How does a binder grip a patch where exposed backbone and greasy side chains sit among charged residues? Covering the greasy parts pushes water away, and every polar group buried along with them then needs a new partner. That is the problem posed by this largely helix-and-loop site on a DNA-binding protein from Sphingomonadales.

Here is the target: MASTAHVAKSSRRTSPRAPFSASDTLRHKALERLTLAIAKAVESASDDTLADIVGSEDLRHALVIAPRDIAPEAPADLEAIRSARERTAQFREEMAERAGGMFDRAHVAEMLGVSSAAIDKQRQRRQILGVPYGTELRYPAAQFVKGEVLHGLKAVLEAFDDMNPWEQLMMLTTPVDGFGSSPETIFQTLARRPEQKILKQLAGLAASWTA

And here is the starting binder, a nanobody: QVQLVESGGGLVQAGGSLRLSCAVSGRTLEYATLGWFRQAPGKEREFVATIHELAGATLYADSVKGRFTISRDTAKNMVFLQMNSLKIEDTALYYCAVLRAIISKSDLRASRVDYWGQGTQVTVSS

Modelled complex:
């Protein structure tokens, strides 16, 4: 209700109550995040730290004390955070390389001759795998052969259950014994259009990794 | 290692058509992306079209979309670029290329190419 810029109307300029500006909205969101961070810091703080905070006469000093218990120490803590981010990026780059690259949603839709919305539904139905990449989803290329989704992929993806999508990709691209003349990935086995017996064995293998 | 040999370049009138061929020899990666780049006089090499070896998915530069078609003949180990409705601006040296795994369209840069052909000249006259 207080939605309208147009109520009588018009009346927004003379209204006793002005709408929030974009700057005010940013302030509220920033306050929410800082409040959450402070609450977490206090919740996890030692009794000694809590006593220092309560005993502090200076709010600025209390704000310095509170983050100590949960914040990484600079610079060692910053190095640890940076190193973890680098390892995550290296892992994702390796998985993308093993997958033969990634397609965005629009590219998959064009390749399969369907709408972008249909791609979302196929992913939700476990017919194809999408991995989070920044604010978007990317679709590992190895799940497609000659413009079609690999036969049997759905059975394997369903067997992964709630496994993290990047872990699913790692398992799909890790060579395993028992399906070819030498170790090969699940993607490589599926690309040969295996019989139902092999599909069941692949799904069983995938399920075994969720335990 | 991979070798790429282009052919089919030449002189053609604006509005005309030309088909470039690229013979691929040696062992390609199962998940390679194959494609065409071009270099006009005084400019850097730019992406034209790619085809994903396994998936068959294609991608085109905006300037050629709808006019050019990339295709792959795996039995003959050939990559083709059919160029229709040619414009004077399409005049360039055209290179066949093999690229490593692509995550985004911004990866379609000359620095991401693992193997180049020698190039074949396309000249479009008015």
């Amino acid at each position: 209700m207080a939605s309208t810029a147009h109520v009588a109307k018009s009346s927004r300029r003379t209204s006793p109550r002005a709408p929030f500006s974009a700057s005010d909205t940013l302030r509220h969101k920033a306050l929410e995040r800082l409040t959450l961070a402070i609450a977490k810091a206090v919740e996890s703080a030692s009794d000694d730290t809590l006593a220092d905070i309560v005993g502090s006469e200076d709010l600025r000093h209390a704000l310095v004390i509170a983050p100590r218990d949960i914040a990484p120490e600079a610079p060692a803590d910053l190095e640890a955070i940076r190193s973890a981010r680098e390892r995550t990026a290296q892992f994702r780059e390796e998985m993308a390389e093993r997958a033969g690259g990634m397609f965005d949603r629009a590219h998959v839709a064009e390749m399969l001759g369907v709408s972008s919305a249909a791609i979302d539904k196929q992913r939700q139905r476990r017919q194809i795998l999408g991995v989070p990449y920044g604010t978007e989803l990317r679709y590992p290329a190895a799940q497609f052969v000659k413009g079609e989704v690999l036969h049997g992929l759905k059975a394997v993806l369903e067997a992964f259950d709630d496994m993290n999508p990047w872990e699913q990709l790692m398992m799909l691209t890790t060579p395993v014994d028992g399906f070819g003349s030498s170790p090969e990935t699940i993607f490589q086995t599926l690309a040969r259009r295996p019989e139902q017996k092999i599909l069941k064995q692949l799904a069983g293998l995938a399920a075994s990794w969720t335990a | 290692q991979v070798q790429l040999v282009e052919s089919g370049g030449g002189l053609v009138q604006a509005g005309g058509s030309l088909r470039l061929s690229c013979a691929v020899s040696g062992r390609t990666l199962e998940y390679a992306t194959l494609g065409w780049f071009r270099q006009a006089p005084g400019k850097e090499r730019e992406f034209v079209a790619t085809i994903h070896e396994l998936a068959g998915a294609t991608l085109y530069a905006d300037s050629v979309k709808g006019r050019f078609t990339i295709s792959r003949d795996t039995a003959k180990n050939m990559v083709f670029l059919q160029m229709n409705s040619l414009k004077i601006e399409d005049t360039a040296l055209y290179y066949c290329a093999v690229l490593r795994a692509i995550i985004s369209k911004s990866d379609l840069r000359a620095s991401r190419v693992d193997y180049w052909g020698q190039g074949t000249q396309v000249t479009v006259s008015s």

Every structure and every effect on binding here is a computed prediction, with nothing measured. A script picks the mutations, and each candidate is built on the best design so far and compared with it.

We begin in the binder's CDR2 loop, with L54V and A57Y. Leu54 rests on target Val145 and shares a backbone hydrogen bond with Lys146, while Ala57 nestles against target Phe103, His107 and Met111. The candidate underperforms badly in silico. No reliable complex emerges, so we can only suspect that tyrosine is too big for the alanine's place.

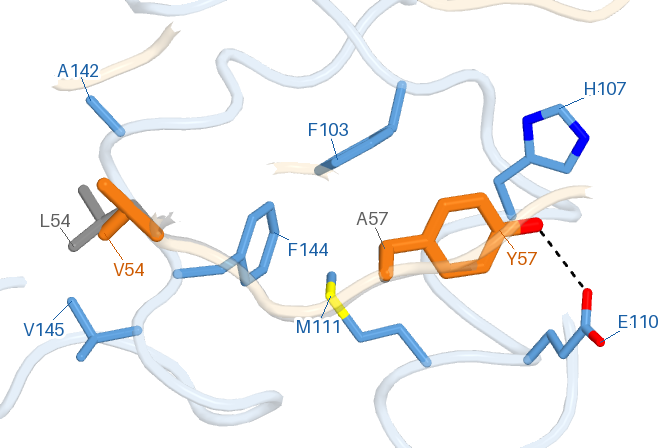
A57Y and L54V, with old side chains gray, new ones orange, and target residues, including Phe103, His107 and Val145, blue. In every panel, a dashed line is a polar contact in that particular model; a bond that most other predictions lack is treated as absent in the text.

Now try A55S with I102V. Ala55 touches target Phe103 and Phe144 and pairs with the backbone of Lys146 and Gly147; Ile102, in CDR3, pairs with the backbone of target Met102. This is predicted to be severely damaging. Val102 keeps its bond, but Ser55 loses the one to Lys146. Perhaps a hydroxyl sits poorly against those aromatic rings, though either mutation could be responsible.

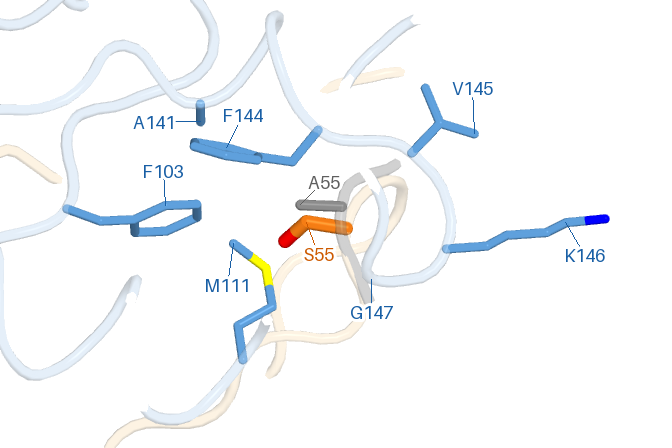
A55S beside target Phe103, Phe144, Lys146 and Gly147.

A57F and I103Y introduce two rings. Ala57 lies against target Phe103, His107 and Met111, and Ile103 against target Ala96, Met102 and Tyr133, with its backbone bonded to Arg138. The result is a far poorer predicted binder. It cannot be placed with confidence, and crowding at either position is plausible.

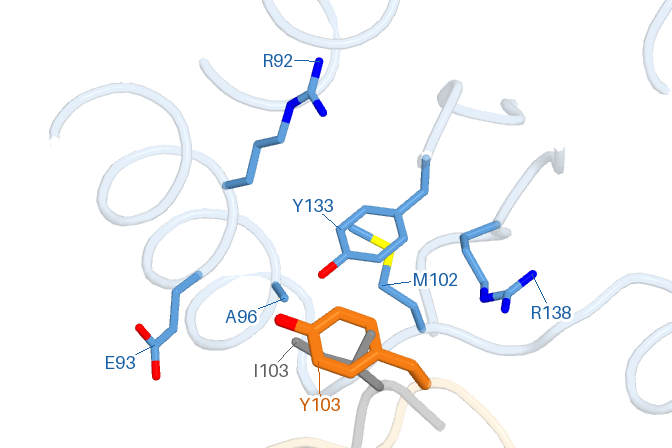
I103Y among target Ala96, Met102, Tyr133 and Arg138.

What about L59K with I102A? Leu59 leans on target His107, and Ile102 has its backbone bond to target Met102. The pair is predicted to be harmful. Lys59 still reaches His107, but Ala102 loses the bond and only grazes the target. Binder Ile103 picks up target Glu93 and Trp166, suggesting that CDR3 shifts.

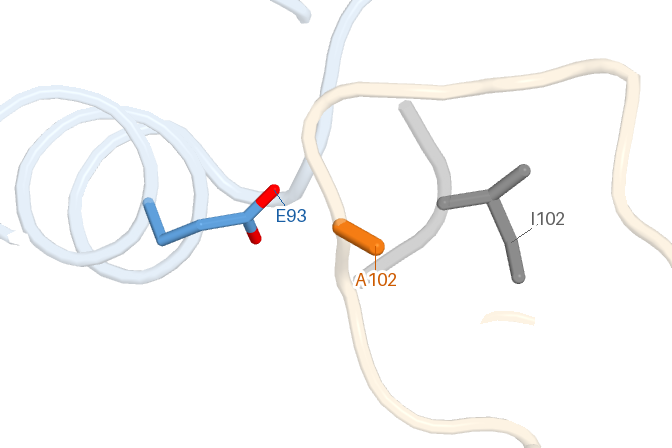
I102A near target Glu93.

Next come T58D and I103V. The backbone of Thr58 bonds to target His107, and Ile103 sits among target Ala96, Met102 and Tyr133. This candidate underperforms in silico. Asp58 gives up that bond, and the shorter valine loses Ala96 and Tyr133. A new salt bridge from binder Lys65 to target Glu110 apparently cannot compensate.

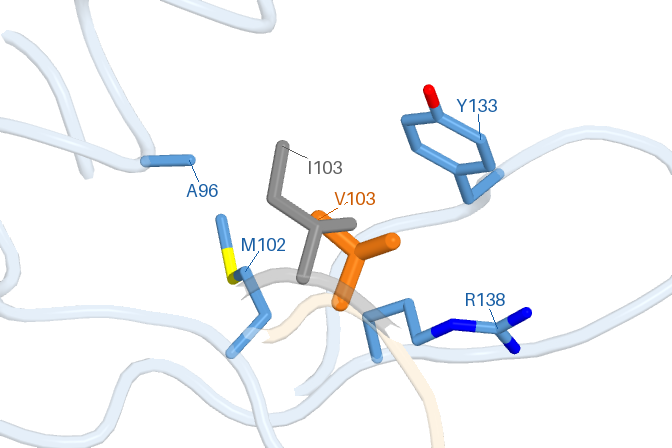
I103V with target Ala96, Met102, Tyr133 and Arg138.

A55K and G56T enlarge two CDR2 neighbours. Ala55 meets target Phe103 and Phe144, while Gly56 has no lasting contact. The change is predicted to be very harmful, and no dependable binding geometry remains. Lysine may not fit, or the loop may need a bend that glycine makes easily.

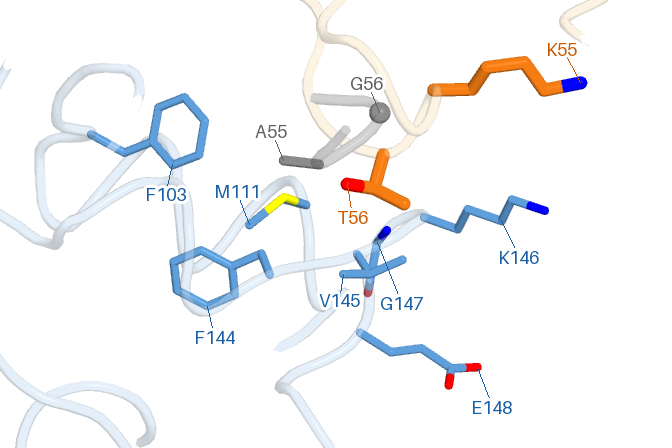
A55K and G56T laid onto the earlier design's pose, near target Phe103, Phe144 and Gly147.

Over in CDR3, consider R100E and A101V. Arg100 forms a salt bridge with target Glu97, which Ala101 also touches. We get a poorer predicted binder. Val101 maintains its contact, but Glu100 finds no steady partner, as we might expect when an acid faces another acid.

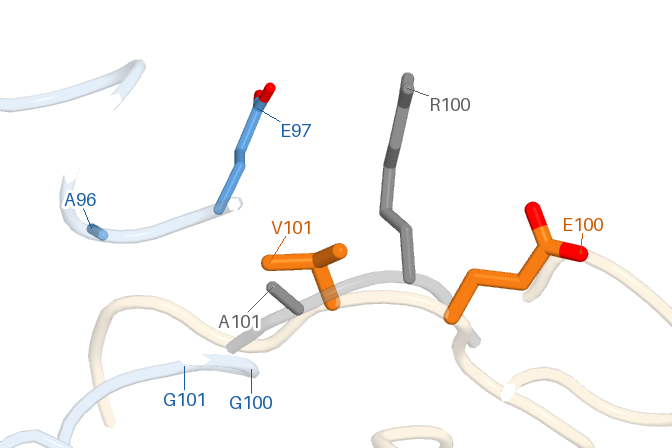
R100E and A101V beside target Ala96, Glu97 and Gly100.

Then we have L54R with A57Q. Leu54 covers target Val145, and Ala57 contacts target Phe103, His107 and Met111. The combination is predicted to be damaging. Arg54 preserves the leucine's contacts, but Gln57 retains only Phe103, and binder Ala55 and Thr58 each lose a backbone hydrogen bond. Glutamine may be levering CDR2 away.

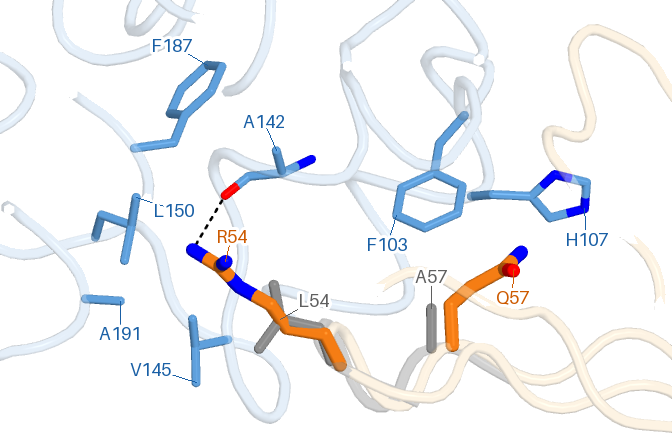
L54R and A57Q with target Phe103, His107 and Val145.

Pair L54R with I102Y instead, replacing the leucine on target Val145 and the isoleucine bonded to target Met102. This candidate outperforms the starting design in silico. The old contacts survive, Arg54 adds hydrogen bonds to the backbone of target Ala142 and Phe187, and Tyr102 meets target Phe103. Arginine's long reach and hydrogen bond donors suit exposed carbonyls, although the ring contact may matter too. Both mutations are carried forward.

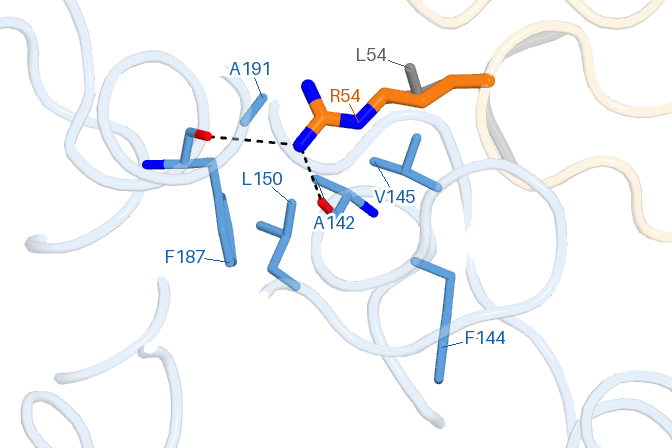
L54R among target Ala142, Val145 and Phe187.

On that background come L59H and I103Y. Leu59 touches target His107, and Ile103 fits among target Ala96, Met102, Tyr133 and Arg138. In silico, the candidate underperforms by a wide margin. His59 stays on His107, but Tyr103 leaves the isoleucine's niche for target Phe103 and the Met102 backbone, and binder Arg54 loses its bond to Phe187. The ring probably cannot fit where isoleucine does.

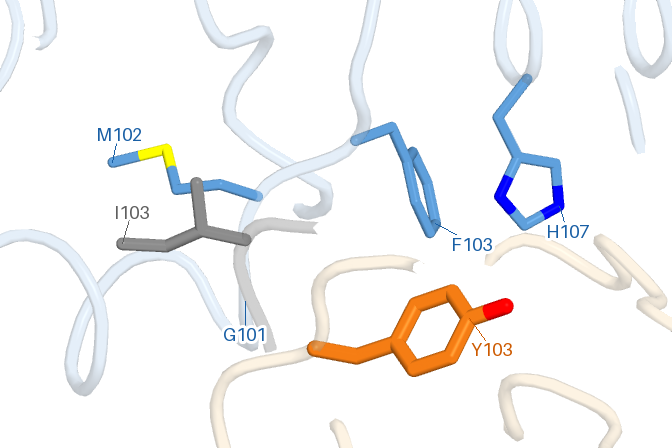
I103Y near target Met102 and Phe103, with the old binder laid onto the new pose.

Y31G and A55L shrink one side chain and grow another. Tyr31, in CDR1, lies over target Gly100 and Ala142, and Ala55 bonds to the backbone of target Lys146 and Gly147. This is a much poorer predicted binder. Gly31 hardly reaches the target, and Leu55 gains hydrophobic contacts but loses both backbone bonds. Neighbouring contacts rearrange, so the extra bulk may displace the loop.

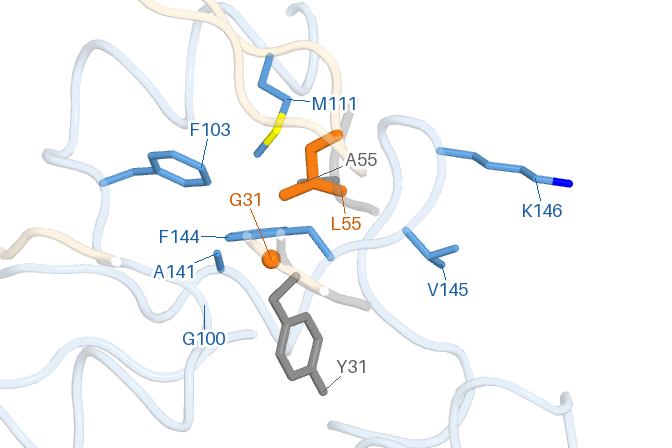
A55L and Y31G with target Gly100, Phe103, Met111 and Phe144.

Now take Y31L with S104N. Tyr31 again starts on target Gly100 and Ala142, while Ser104 only brushes target Arg138. These mutations are predicted to be advantageous. Leu31 keeps both contacts, and Asn104 hydrogen bonds to Arg138, plausibly because its amide reaches further than a hydroxyl. Meanwhile binder Arg54 trades the backbone of target Phe187 for that of Phe144, and binder Glu30 releases target Gln188. We cannot divide the credit, and both mutations join the best design so far.

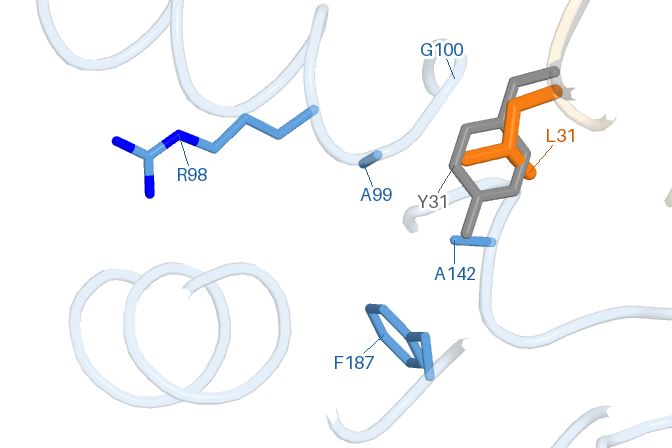
Y31L beside target Gly100 and Ala142.

From there, we try L31M and Y102K. Leu31 contacts target Gly100 and Ala142, and Tyr102 holds the backbone bond to target Met102. The candidate underperforms in silico. Met31 keeps the leucine's partners, but Lys102 disengages, binder Ile103 slips from its niche, and binder Asn104 now bonds to the Met102 backbone. A shifted CDR3 seems the likely cost.

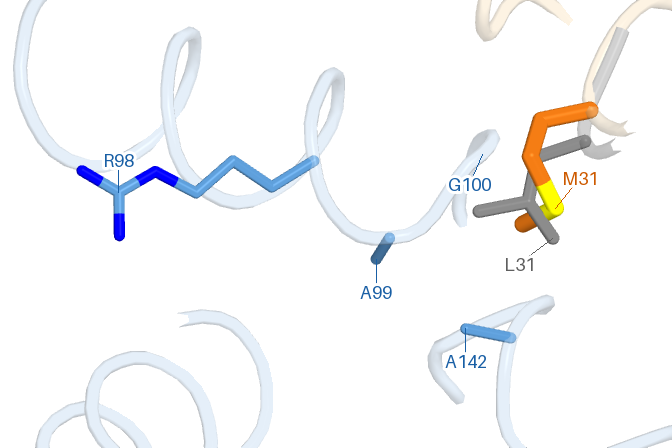
L31M near target Ala99, Gly100 and Ala142.

R54H and Y102N replace the arginine bonded to the backbone of target Ala142 and Phe144, and the tyrosine paired with target Met102. They are predicted to be highly damaging. His54 lacks those side-chain bonds, probably because it is too short. Asn102 loses its hold and binder Ile103 slips again, so both loops may contribute.

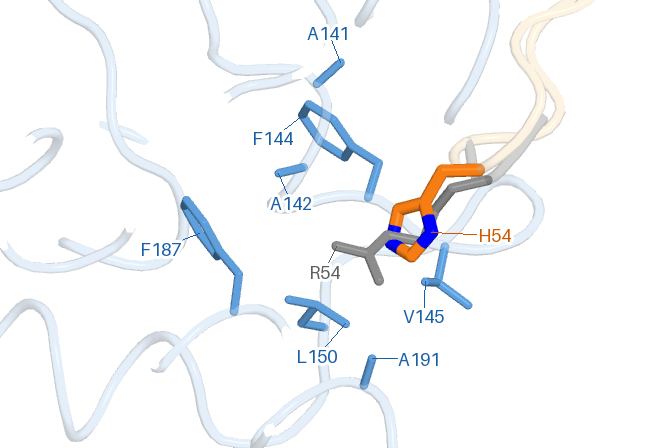
R54H among target Ala142, Phe144 and Val145.

Suppose we use R54F and Y102M, putting hydrophobic residues where Arg54 bonds to target Ala142 and Phe144 and Tyr102 to target Met102. That gives a far poorer predicted binder. Binder Met102 preserves the backbone bond, and Phe54 lies against target Ala142, Phe144, Val145 and Ala191, while binder Leu31 loses Ala142. Packing alone may be no substitute for arginine's hydrogen bonds.

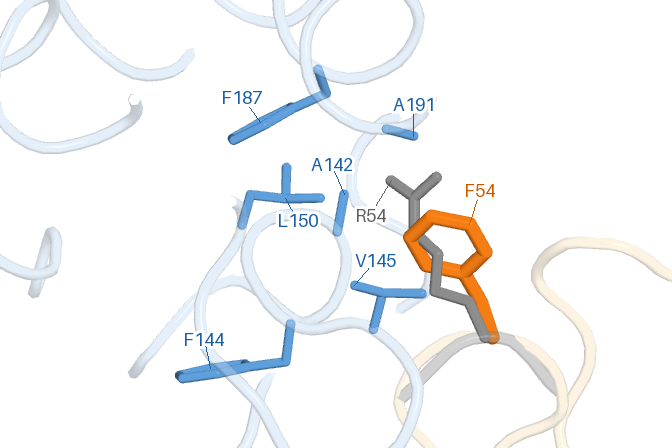
R54F with target Ala142, Phe144, Val145 and Ala191.

R54L and Y102I restore the starting residues, replacing the arginine on target Ala142, Phe144 and Val145 and the tyrosine at target Met102. The reversal is predicted to be harmful. Both backbone pairings persist, but the leucine side chain reaches only Val145. This supports the value of Arg54 and Tyr102 together, without separating them.

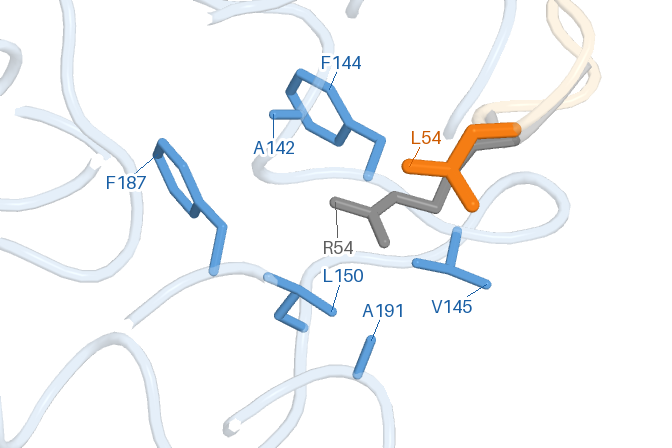
R54L beside target Ala142, Phe144 and Val145.

Consider A55W with Y102Q. Ala55 is tucked against target Phe103 and Phe144, and Tyr102 pairs with target Met102. This candidate underperforms heavily in silico. There is no trustworthy complex to explain why, though tryptophan probably overfills the alanine's space.

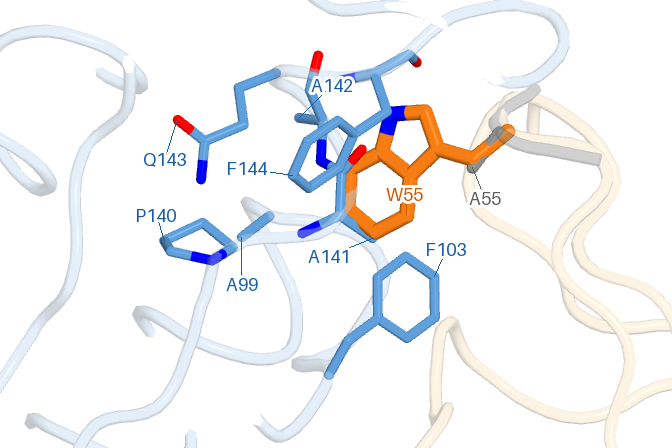
A55W laid onto the earlier design's pose, near target Phe103, Ala141 and Phe144.

So the best design overall carries Y31L, L54R, I102Y and S104N. It is a far better predicted binder than the start, and its interface is modelled with confidence.

Here is its sequence: QVQLVESGGGLVQAGGSLRLSCAVSGRTLELATLGWFRQAPGKEREFVATIHERAGATLYADSVKGRFTISRDTAKNMVFLQMNSLKIEDTALYYCAVLRAYINKSDLRASRVDYWGQGTQVTVSS

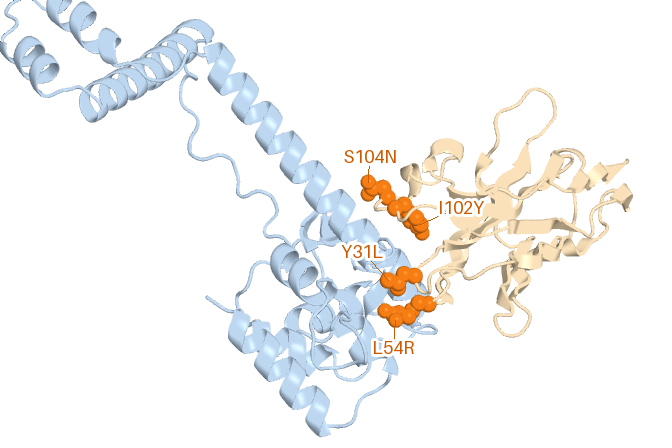
The whole final complex, with the target pale blue, the binder pale orange and the side chains that differ from the start as orange spheres.

What does this target want, then? Since the mutations come in pairs, our reading of any single position is an inference. The predictions favor a CDR2 held close to the target's backbone. On the binder, that means a long hydrogen bond donor, Arg54, reaching target Ala142 and Phe144, followed by the small residues Ala55, Gly56 and Ala57. Around them, binder His52 bonds to target Gly100, binder Thr58 and Leu59 hold target His107, and a hydrophobic Leu31 in CDR1 covers target Gly100 and Ala142.

In CDR3, they favor Tyr102 with its backbone paired to target Met102, a branched aliphatic Ile103 among target Ala96, Met102 and Tyr133, and a polar Asn104 for target Arg138. Positive charge appears to suit the nearby acidic helix, where binder Arg112 ends up bridging to target Glu93.

And they disfavor larger side chains at binder positions 55 and 57, a ring or a shorter side chain at 103, an acid at 100, and extra packing bought at the price of hydrogen bonds to the target's backbone.